# Mutations in a minibinder against a CBM20 domain-containing protein

The target was a CBM20 domain-containing protein from Gammaproteobacteria.

Target sequence: MPASGRRAGSVVTVIVAKYDVGFGNSLYIRGEGAGLSWDTSVLMKNVENDVWVWTTNEMTEGMVSFKFLINDSTEHWSSGDNLSASAGETTTVSPSF

Starting binder sequence: DEEEEEETAEARRRRNRRLVIRFFERLIRRYQGQLRDIERNGGMSAAEARALKERLEEKIETLQAIIEALRANA

Predicted starting complex, target first:
Amino acid sequence: MPASGRRAGSVVTVIVAKYDVGFGNSLYIRGEGAGLSWDTSVLMKNVENDVWVWTTNEMTEGMVSFKFLINDSTEHWSSGDNLSASAGETTTVSPSF
Amino acid sequence: DEEEEEETAEARRRRNRRLVIRFFERLIRRYQGQLRDIERNGGMSAAEARALKERLEEKIETLQAIIEALRANA
């Protein structure tokens, strides 16, 4: 095995959500894995009107399970089943509410 | 369980990563242009200009960090 491997500590996982939540509103993510919780939301980063990003470098393998919330409101969960994303990949989704 | 599908999937992951990086780079260039417009035109108050600059710079920083991480994943 090469001594200077970089495969464990430099992996980043990216979730991109495409959804326009409207002026003054924000998108949050909840889930399981990589420090996510179904009880505590994480505010996503807004990089364009309808593009929201969450990243983590805490997972080196496996998957995270997740859904979205508008304004951290349990009355406004994204519809459908839980989504999943694999460690080290960029996953782009277009949630519905 | 085709071995050829494994190579195709890896190529697809690499292509998707490149497309995402290219998209984020386009956003950075757009925001950098907006920063230059603020400095040149001065059509807003100093407080408004400062707030917009901070917001744009934060978006650029975020995108650059993501791009750097995506390139390191290779």

All structures and effects on binding described here were predicted computationally rather than measured.

## Variant 1: F24→W and I66→P

Binder F24, in helix 1, grazed target V16, while I66, in helix 2, lay against target V53. The predicted effect of F24→W with I66→P was unfavorable for binding, and the starting design was kept. No reliable complex emerged. Proline lacks a backbone NH and could have distorted helix 2, although the bulkier tryptophan may also have contributed.

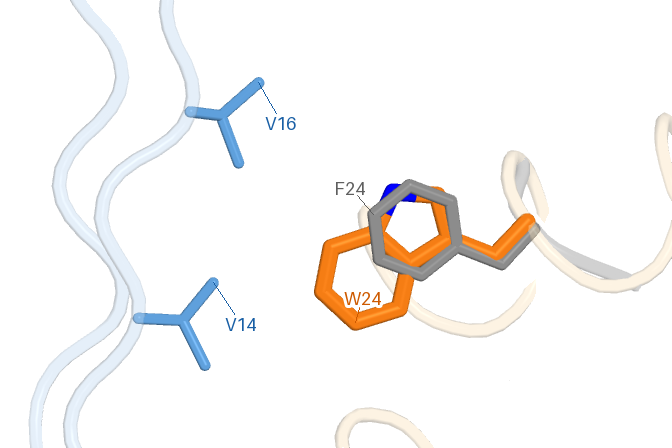
F24→W near target V14 and V16, overlaid on the earlier design's pose, with the old side chain gray, the new one orange and target residues blue. Here and below, any dashes link polar atoms that lie close in one sampled model; the text follows the consensus of the predictions, so the two can differ.

## Variant 2: K59→R

Binder K59, in helix 2, only brushed target N46, V47 and E48. Our model suggested that K59→R enhanced recognition of the target, making this the best design so far. R59 hydrogen-bonded to target N46 and N49 and rested against V47 and E48, although binder R13 lost its contact with target E89. The broad guanidinium group probably bridged the asparagines more readily than lysine's amine could.

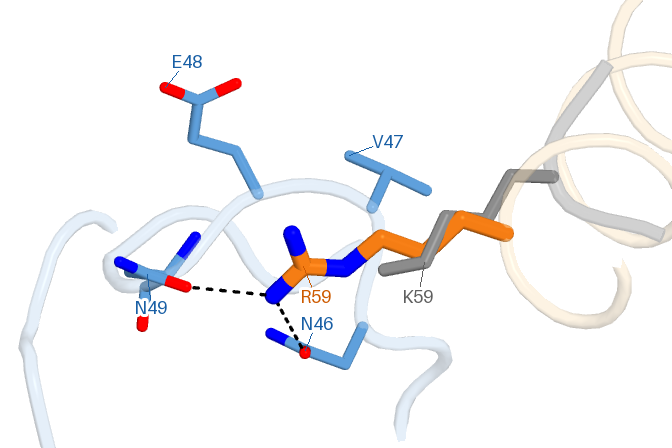
K59→R with target N46, V47, E48 and N49.

## Variant 3: Y31→V and N73→M

Binder Y31, in helix 1, hydrogen-bonded to target E48 and the backbone of V47. N73, near the end of helix 2, contacted target V11 and V12. In the Y31→V, N73→M variant, the binder's predicted hold was much weaker than in the best design so far. Its position on the target was uncertain. Valine cannot replace tyrosine's hydroxyl, and methionine lacks asparagine's amide, so either mutation could have been responsible.

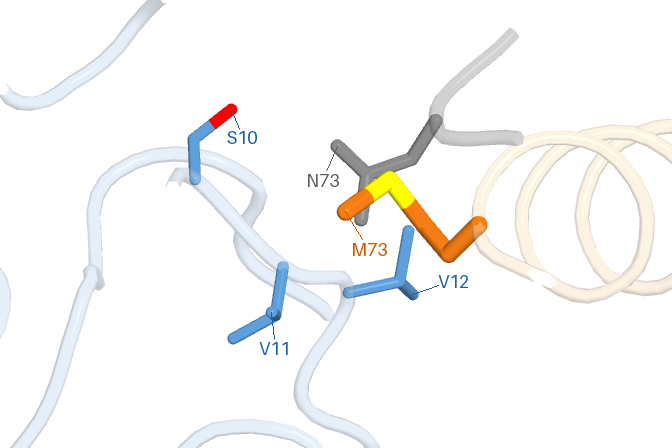
N73→M with target S10, V11 and V12.

## Variant 4: L63→I

Binder L63, in helix 2, made a hydrophobic contact with target V47. For the binder carrying L63→I, the modelled association was disfavored relative to the best design so far. I63 still touched V47, so a missing contact was not the explanation. Branching at the β-carbon may have suited the helix, or the fit against V47, less well.

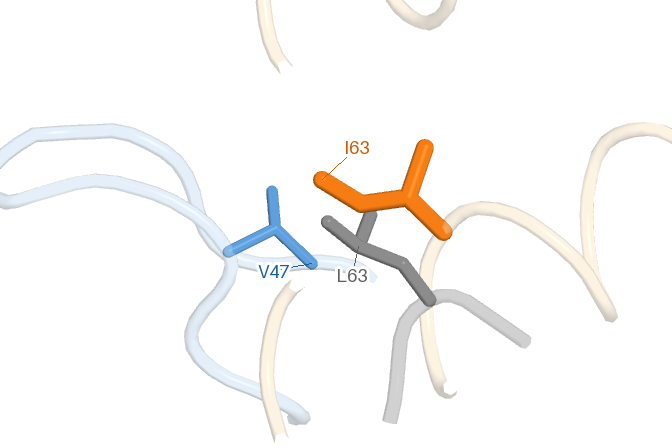
L63→I with target V47.

## Variant 5: R13→L and L63→V

Binder R13, in helix 1, lay against target V11 and G88, and L63 against target V47. Together, R13→L and L63→V greatly decreased the predicted affinity. No dependable binding mode was found. Both side chains became shorter and may have fallen short of their partners, but this variant could not separate their effects.

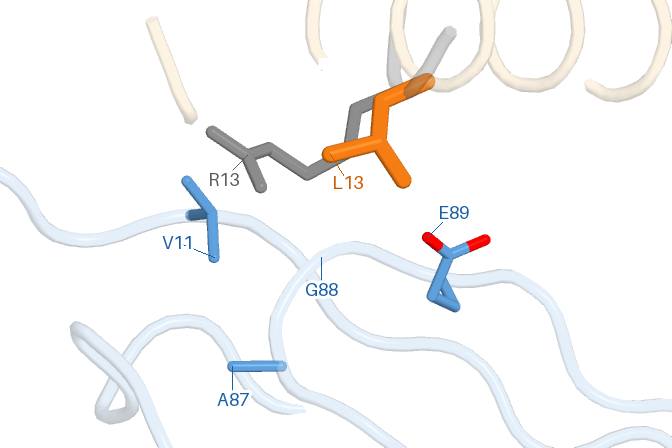
R13→L near target V11, A87, G88 and E89, overlaid on the earlier design's pose.

## Variant 6: G33→R and N73→L

Binder G33, in helix 1, had no consistent partner on the target, whereas N73 touched target V11 and V12. As a result of G33→R and N73→L, much of the computed affinity was lost. The binder could not be placed with confidence. This was another setback involving a nonpolar residue at position 73, though the added arginine remained a possible cause.

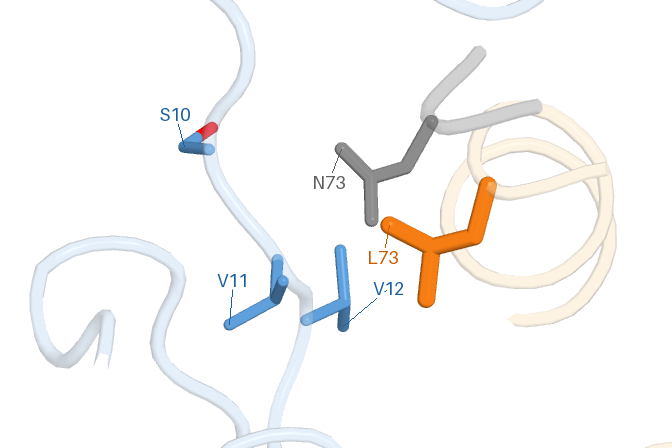
N73→L with target S10, V11 and V12.

## Variant 7: R13→Y

Binder R13 contacted target V11 and G88, close to the acidic E89. The predicted effect of R13→Y was unfavorable for binding. Y13 lay against target G88 and hydrogen-bonded to its backbone, but no longer engaged V11. The new bond perhaps failed to make up for that contact and for the positive charge removed near E89.

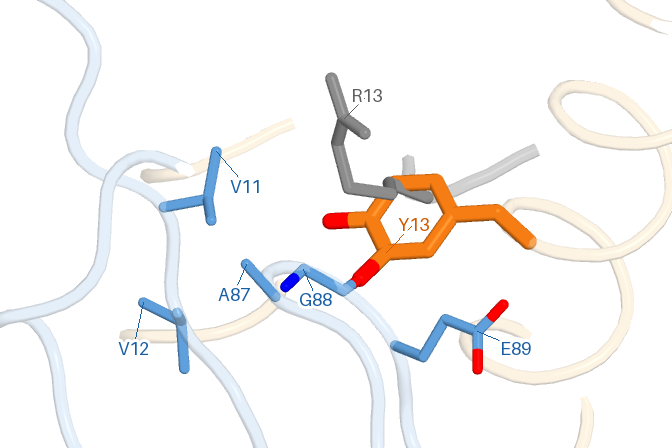
R13→Y with target V11, V12, A87, G88 and E89.

## Variant 8: L63→V

Binder L63, the neighbor of target V47, was now mutated alone. Our model suggested that L63→V severely hindered recognition of the target. No well-defined complex was obtained, so this mutation was enough to account for the result of variant 5. Valine is β-branched like isoleucine but smaller, which may explain the greater penalty.

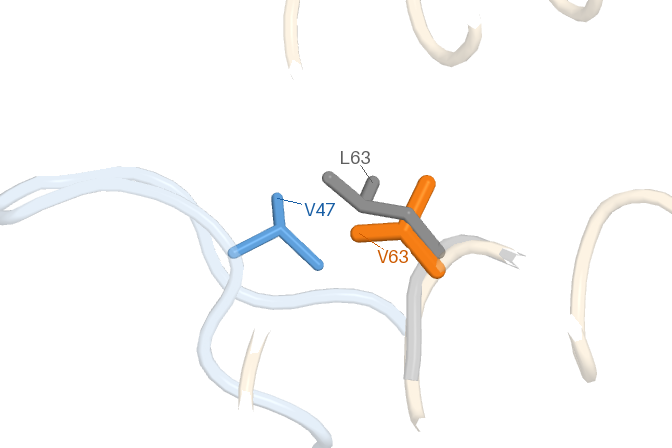
L63→V near target V47, overlaid on the earlier design's pose.

## Variant 9: N73→L

Binder N73, which touched target V11 and V12, was also mutated alone. In the N73→L variant, the binder's predicted hold was much weaker. The pose was again unreliable, showing that G33→R was not needed for the loss in variant 6. Despite the neighboring valines, the site appeared to prefer a polar amide. In the starting design N73 had hydrogen-bonded to the backbone of target V12, which neither a leucine nor a methionine side chain could readily do.

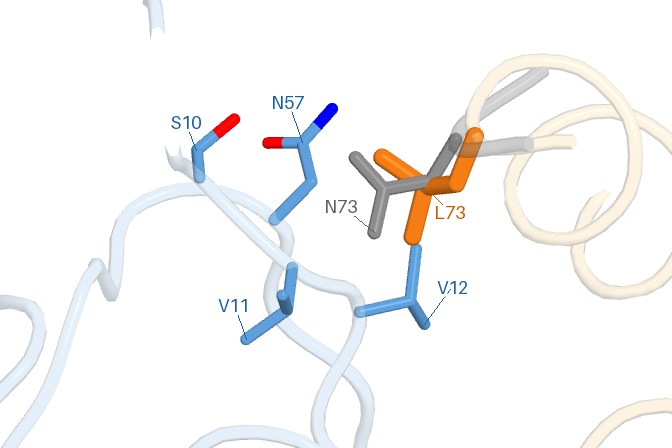
N73→L near target S10, V11, V12 and N57, overlaid on the earlier design's pose.

## Variant 10: L63→M and L70→Y

In helix 2 of the binder, L63 touched target V47 and L70 touched target V12. For the binder carrying L63→M and L70→Y, the modelled association was strongly favored, and this became the best design so far. M63 retained the V47 contact. Y70 covered target V12 and V14 and hydrogen-bonded to T90, while binder F23 gained a contact with target V51.

Tyrosine plausibly suited a site with valines beside a threonine hydroxyl, and unbranched methionine may have settled around V47 more easily than isoleucine or valine. The gain could not be assigned to either mutation alone.

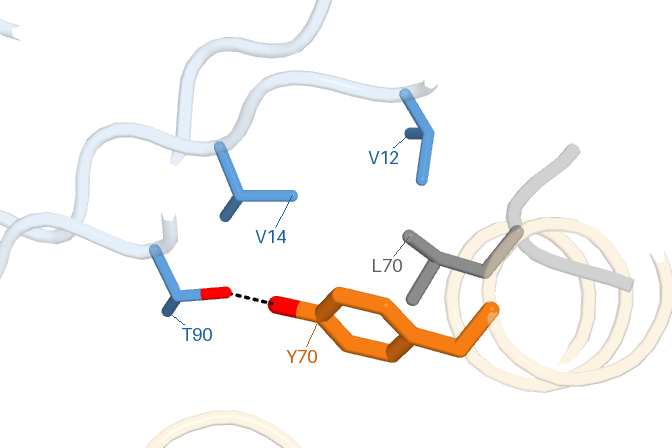
L70→Y with target V12, V14 and T90.

## Variant 11: Y31→K and R59→M

Binder Y31 hydrogen-bonded to target E48 and the V47 backbone. R59 bonded to target N46 and N49 and lay along V47 and E48. Together, Y31→K and R59→M sharply decreased the predicted affinity relative to the best design so far.

K31 kept the backbone bond and formed a salt bridge with E48, whereas M59 touched N46 and V47 without hydrogen bonding. Elsewhere, binder F24 reached target V53 and Y70 bonded to the target T90 backbone, but N73 lost a bond to the target V12 backbone. Losing arginine's polar contacts was a plausible cause, although removal of the tyrosine ring could also have mattered.

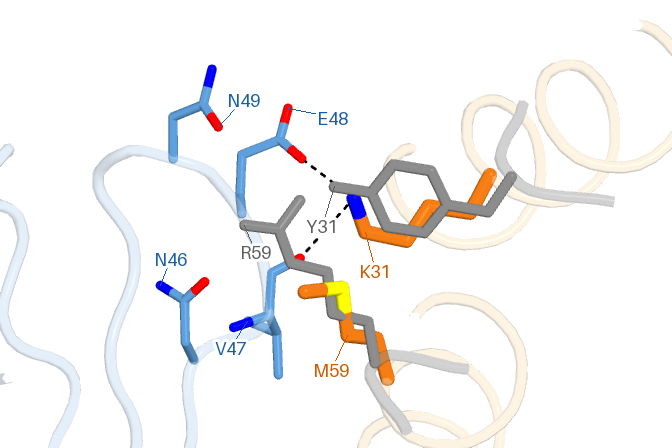
R59→M and Y31→K with target N46, V47, E48 and N49.

## Variant 12: L27→I

Binder L27, in helix 1, rested against target E48. As a result of L27→I, a large loss of affinity was predicted. I27 still touched E48, but hydrogen bonds from binder Y31 to target E48 and from binder N73 to the target V12 backbone disappeared. The β-branched side chain may have shifted how the binder sat, with effects reaching the far end of the interface.

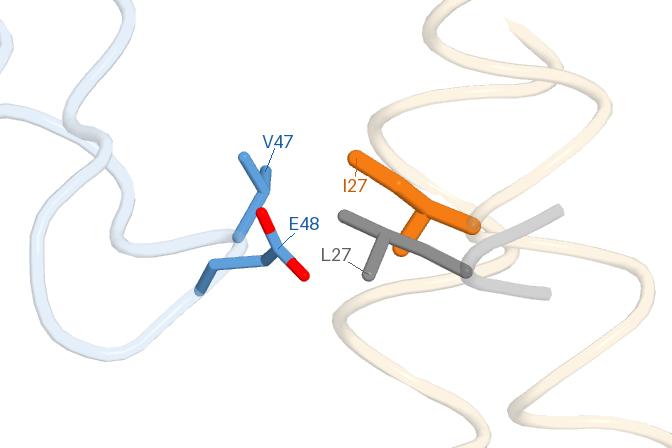
L27→I with target V47 and E48.

## Variant 13: E2→N and N16→R

Binder E2, in the N-terminal loop, made no lasting target contact, and N16, in helix 1, skimmed target T90. The predicted effect of E2→N with N16→R was favorable for binding, giving a new best design so far. N2 likewise had no steady partner, while R16 formed a salt bridge with target E89. That charge pairing was the likelier source of the gain, but the mutations were not tested separately.

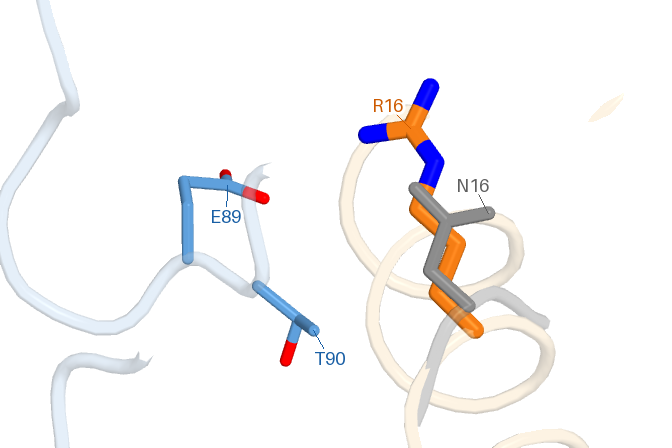
N16→R with target E89 and T90.

## Variant 14: Y70→H

Binder Y70 covered target V12 and V14 and hydrogen-bonded to T90. Our model suggested that Y70→H greatly hindered recognition compared with the best design so far. H70 touched T90 and still bonded to it but left both valines, and binder R59 lost its bond to target N49. The hydrogen bond alone thus seemed insufficient without a larger, less polar ring over the valines.

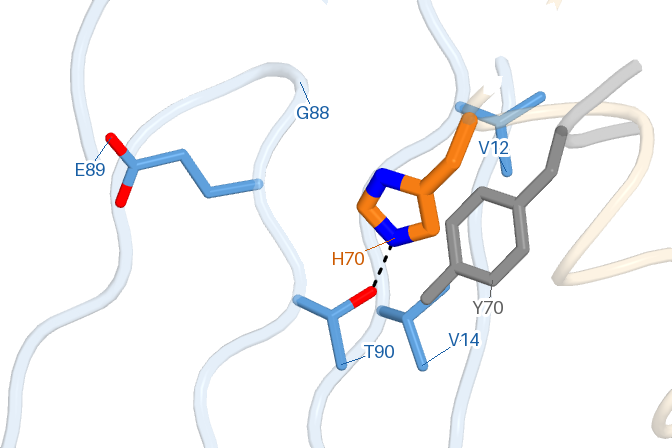
Y70→H with target V12, V14, G88, E89 and T90.

## Variant 15: E7→A and E58→D

Neither binder E7, in the N-terminal loop, nor E58, in helix 2, steadily contacted the target. In the E7→A, E58→D variant, the binder's predicted hold was much weaker. The new residues made no steady contacts either, so the interface offered no explanation. Aspartate's lower helix propensity was one untested possibility.

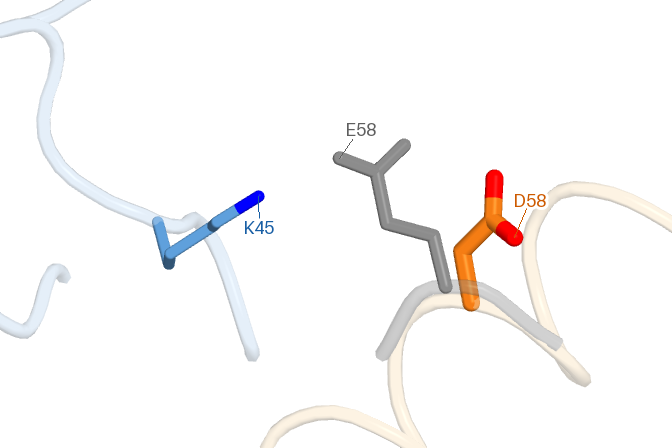
E58→D with target K45.

## Variant 16: R30→K and Y31→R

In helix 1 of the binder, R30 formed a salt bridge with target E48, and Y31 hydrogen-bonded to E48 and the target V47 backbone. For the binder carrying R30→K and Y31→R, the modelled association was strongly disfavored relative to the best design so far. No trustworthy pose resulted. Both new residues were basic, suggesting that positive charge near E48 was not enough without the right side-chain shape.

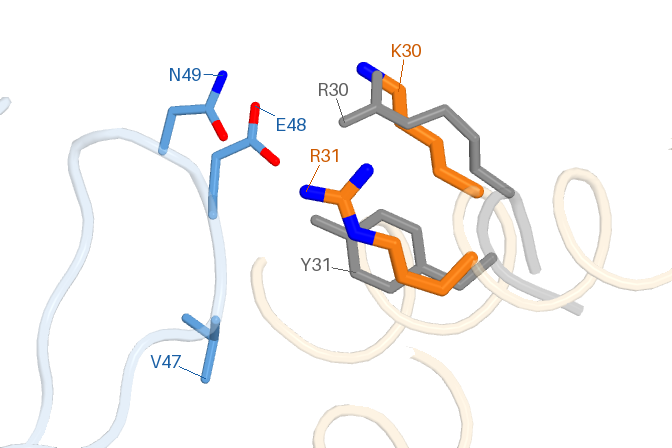
Y31→R and R30→K near target V47, E48 and N49, overlaid on the earlier design's pose.

## Final design

Variant 13 was the best overall, carrying E2→N, N16→R, K59→R, L63→M and L70→Y. Its interface was modelled with confidence, and its predicted binding was much better than that of the starting design.

Final binder sequence: DNEEEEETAEARRRRRRRLVIRFFERLIRRYQGQLRDIERNGGMSAAEARALKERLEERIETMQAIIEAYRANA

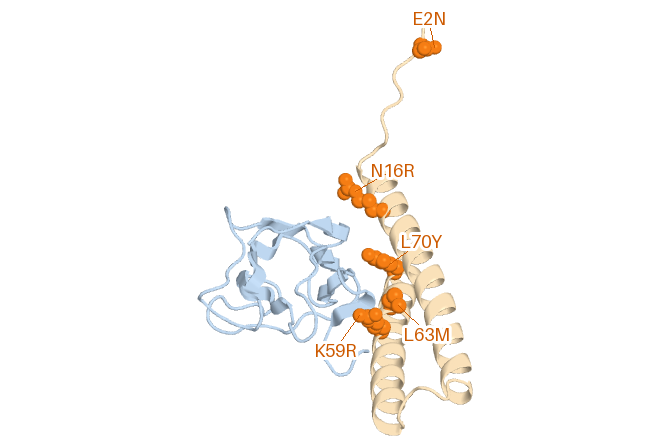
The final complex, with the target pale blue, the binder pale orange and side chains that differ from the start shown as orange spheres.

## What the predictions favored

Around target N46 to N49, the predictions favored long side chains able to donate hydrogen bonds: binder R59 for the asparagines and E48, R30 for E48, and Y31 for E48 and the V47 backbone. Beside them, leucine at binder position 27 and methionine or leucine at 63 provided nonpolar packing. Binder F23, T62 and I66 extended the contact across target K45, V47, V51, V53 and T55, though none was varied alone.

At target V12, V14 and T90, the preferred residue was binder Y70, which combined a broad ring with a hydroxyl. Nearby, A69 lay against target V12, and the amide of N73 suited the target S10 and V12 backbone. Arginines fitted the adjoining target surface, with binder R13 and R16 pairing with E89 and R17 bonding to the G88 backbone.

The predictions argued against β-branched residues at binder positions 27 and 63, histidine at 70, tyrosine at 13 and nonpolar replacements for N73. Every variant that replaced Y31 or put proline in helix 2 also fared worse, although each carried another mutation. Even conservative changes away from the target could accompany a large predicted loss.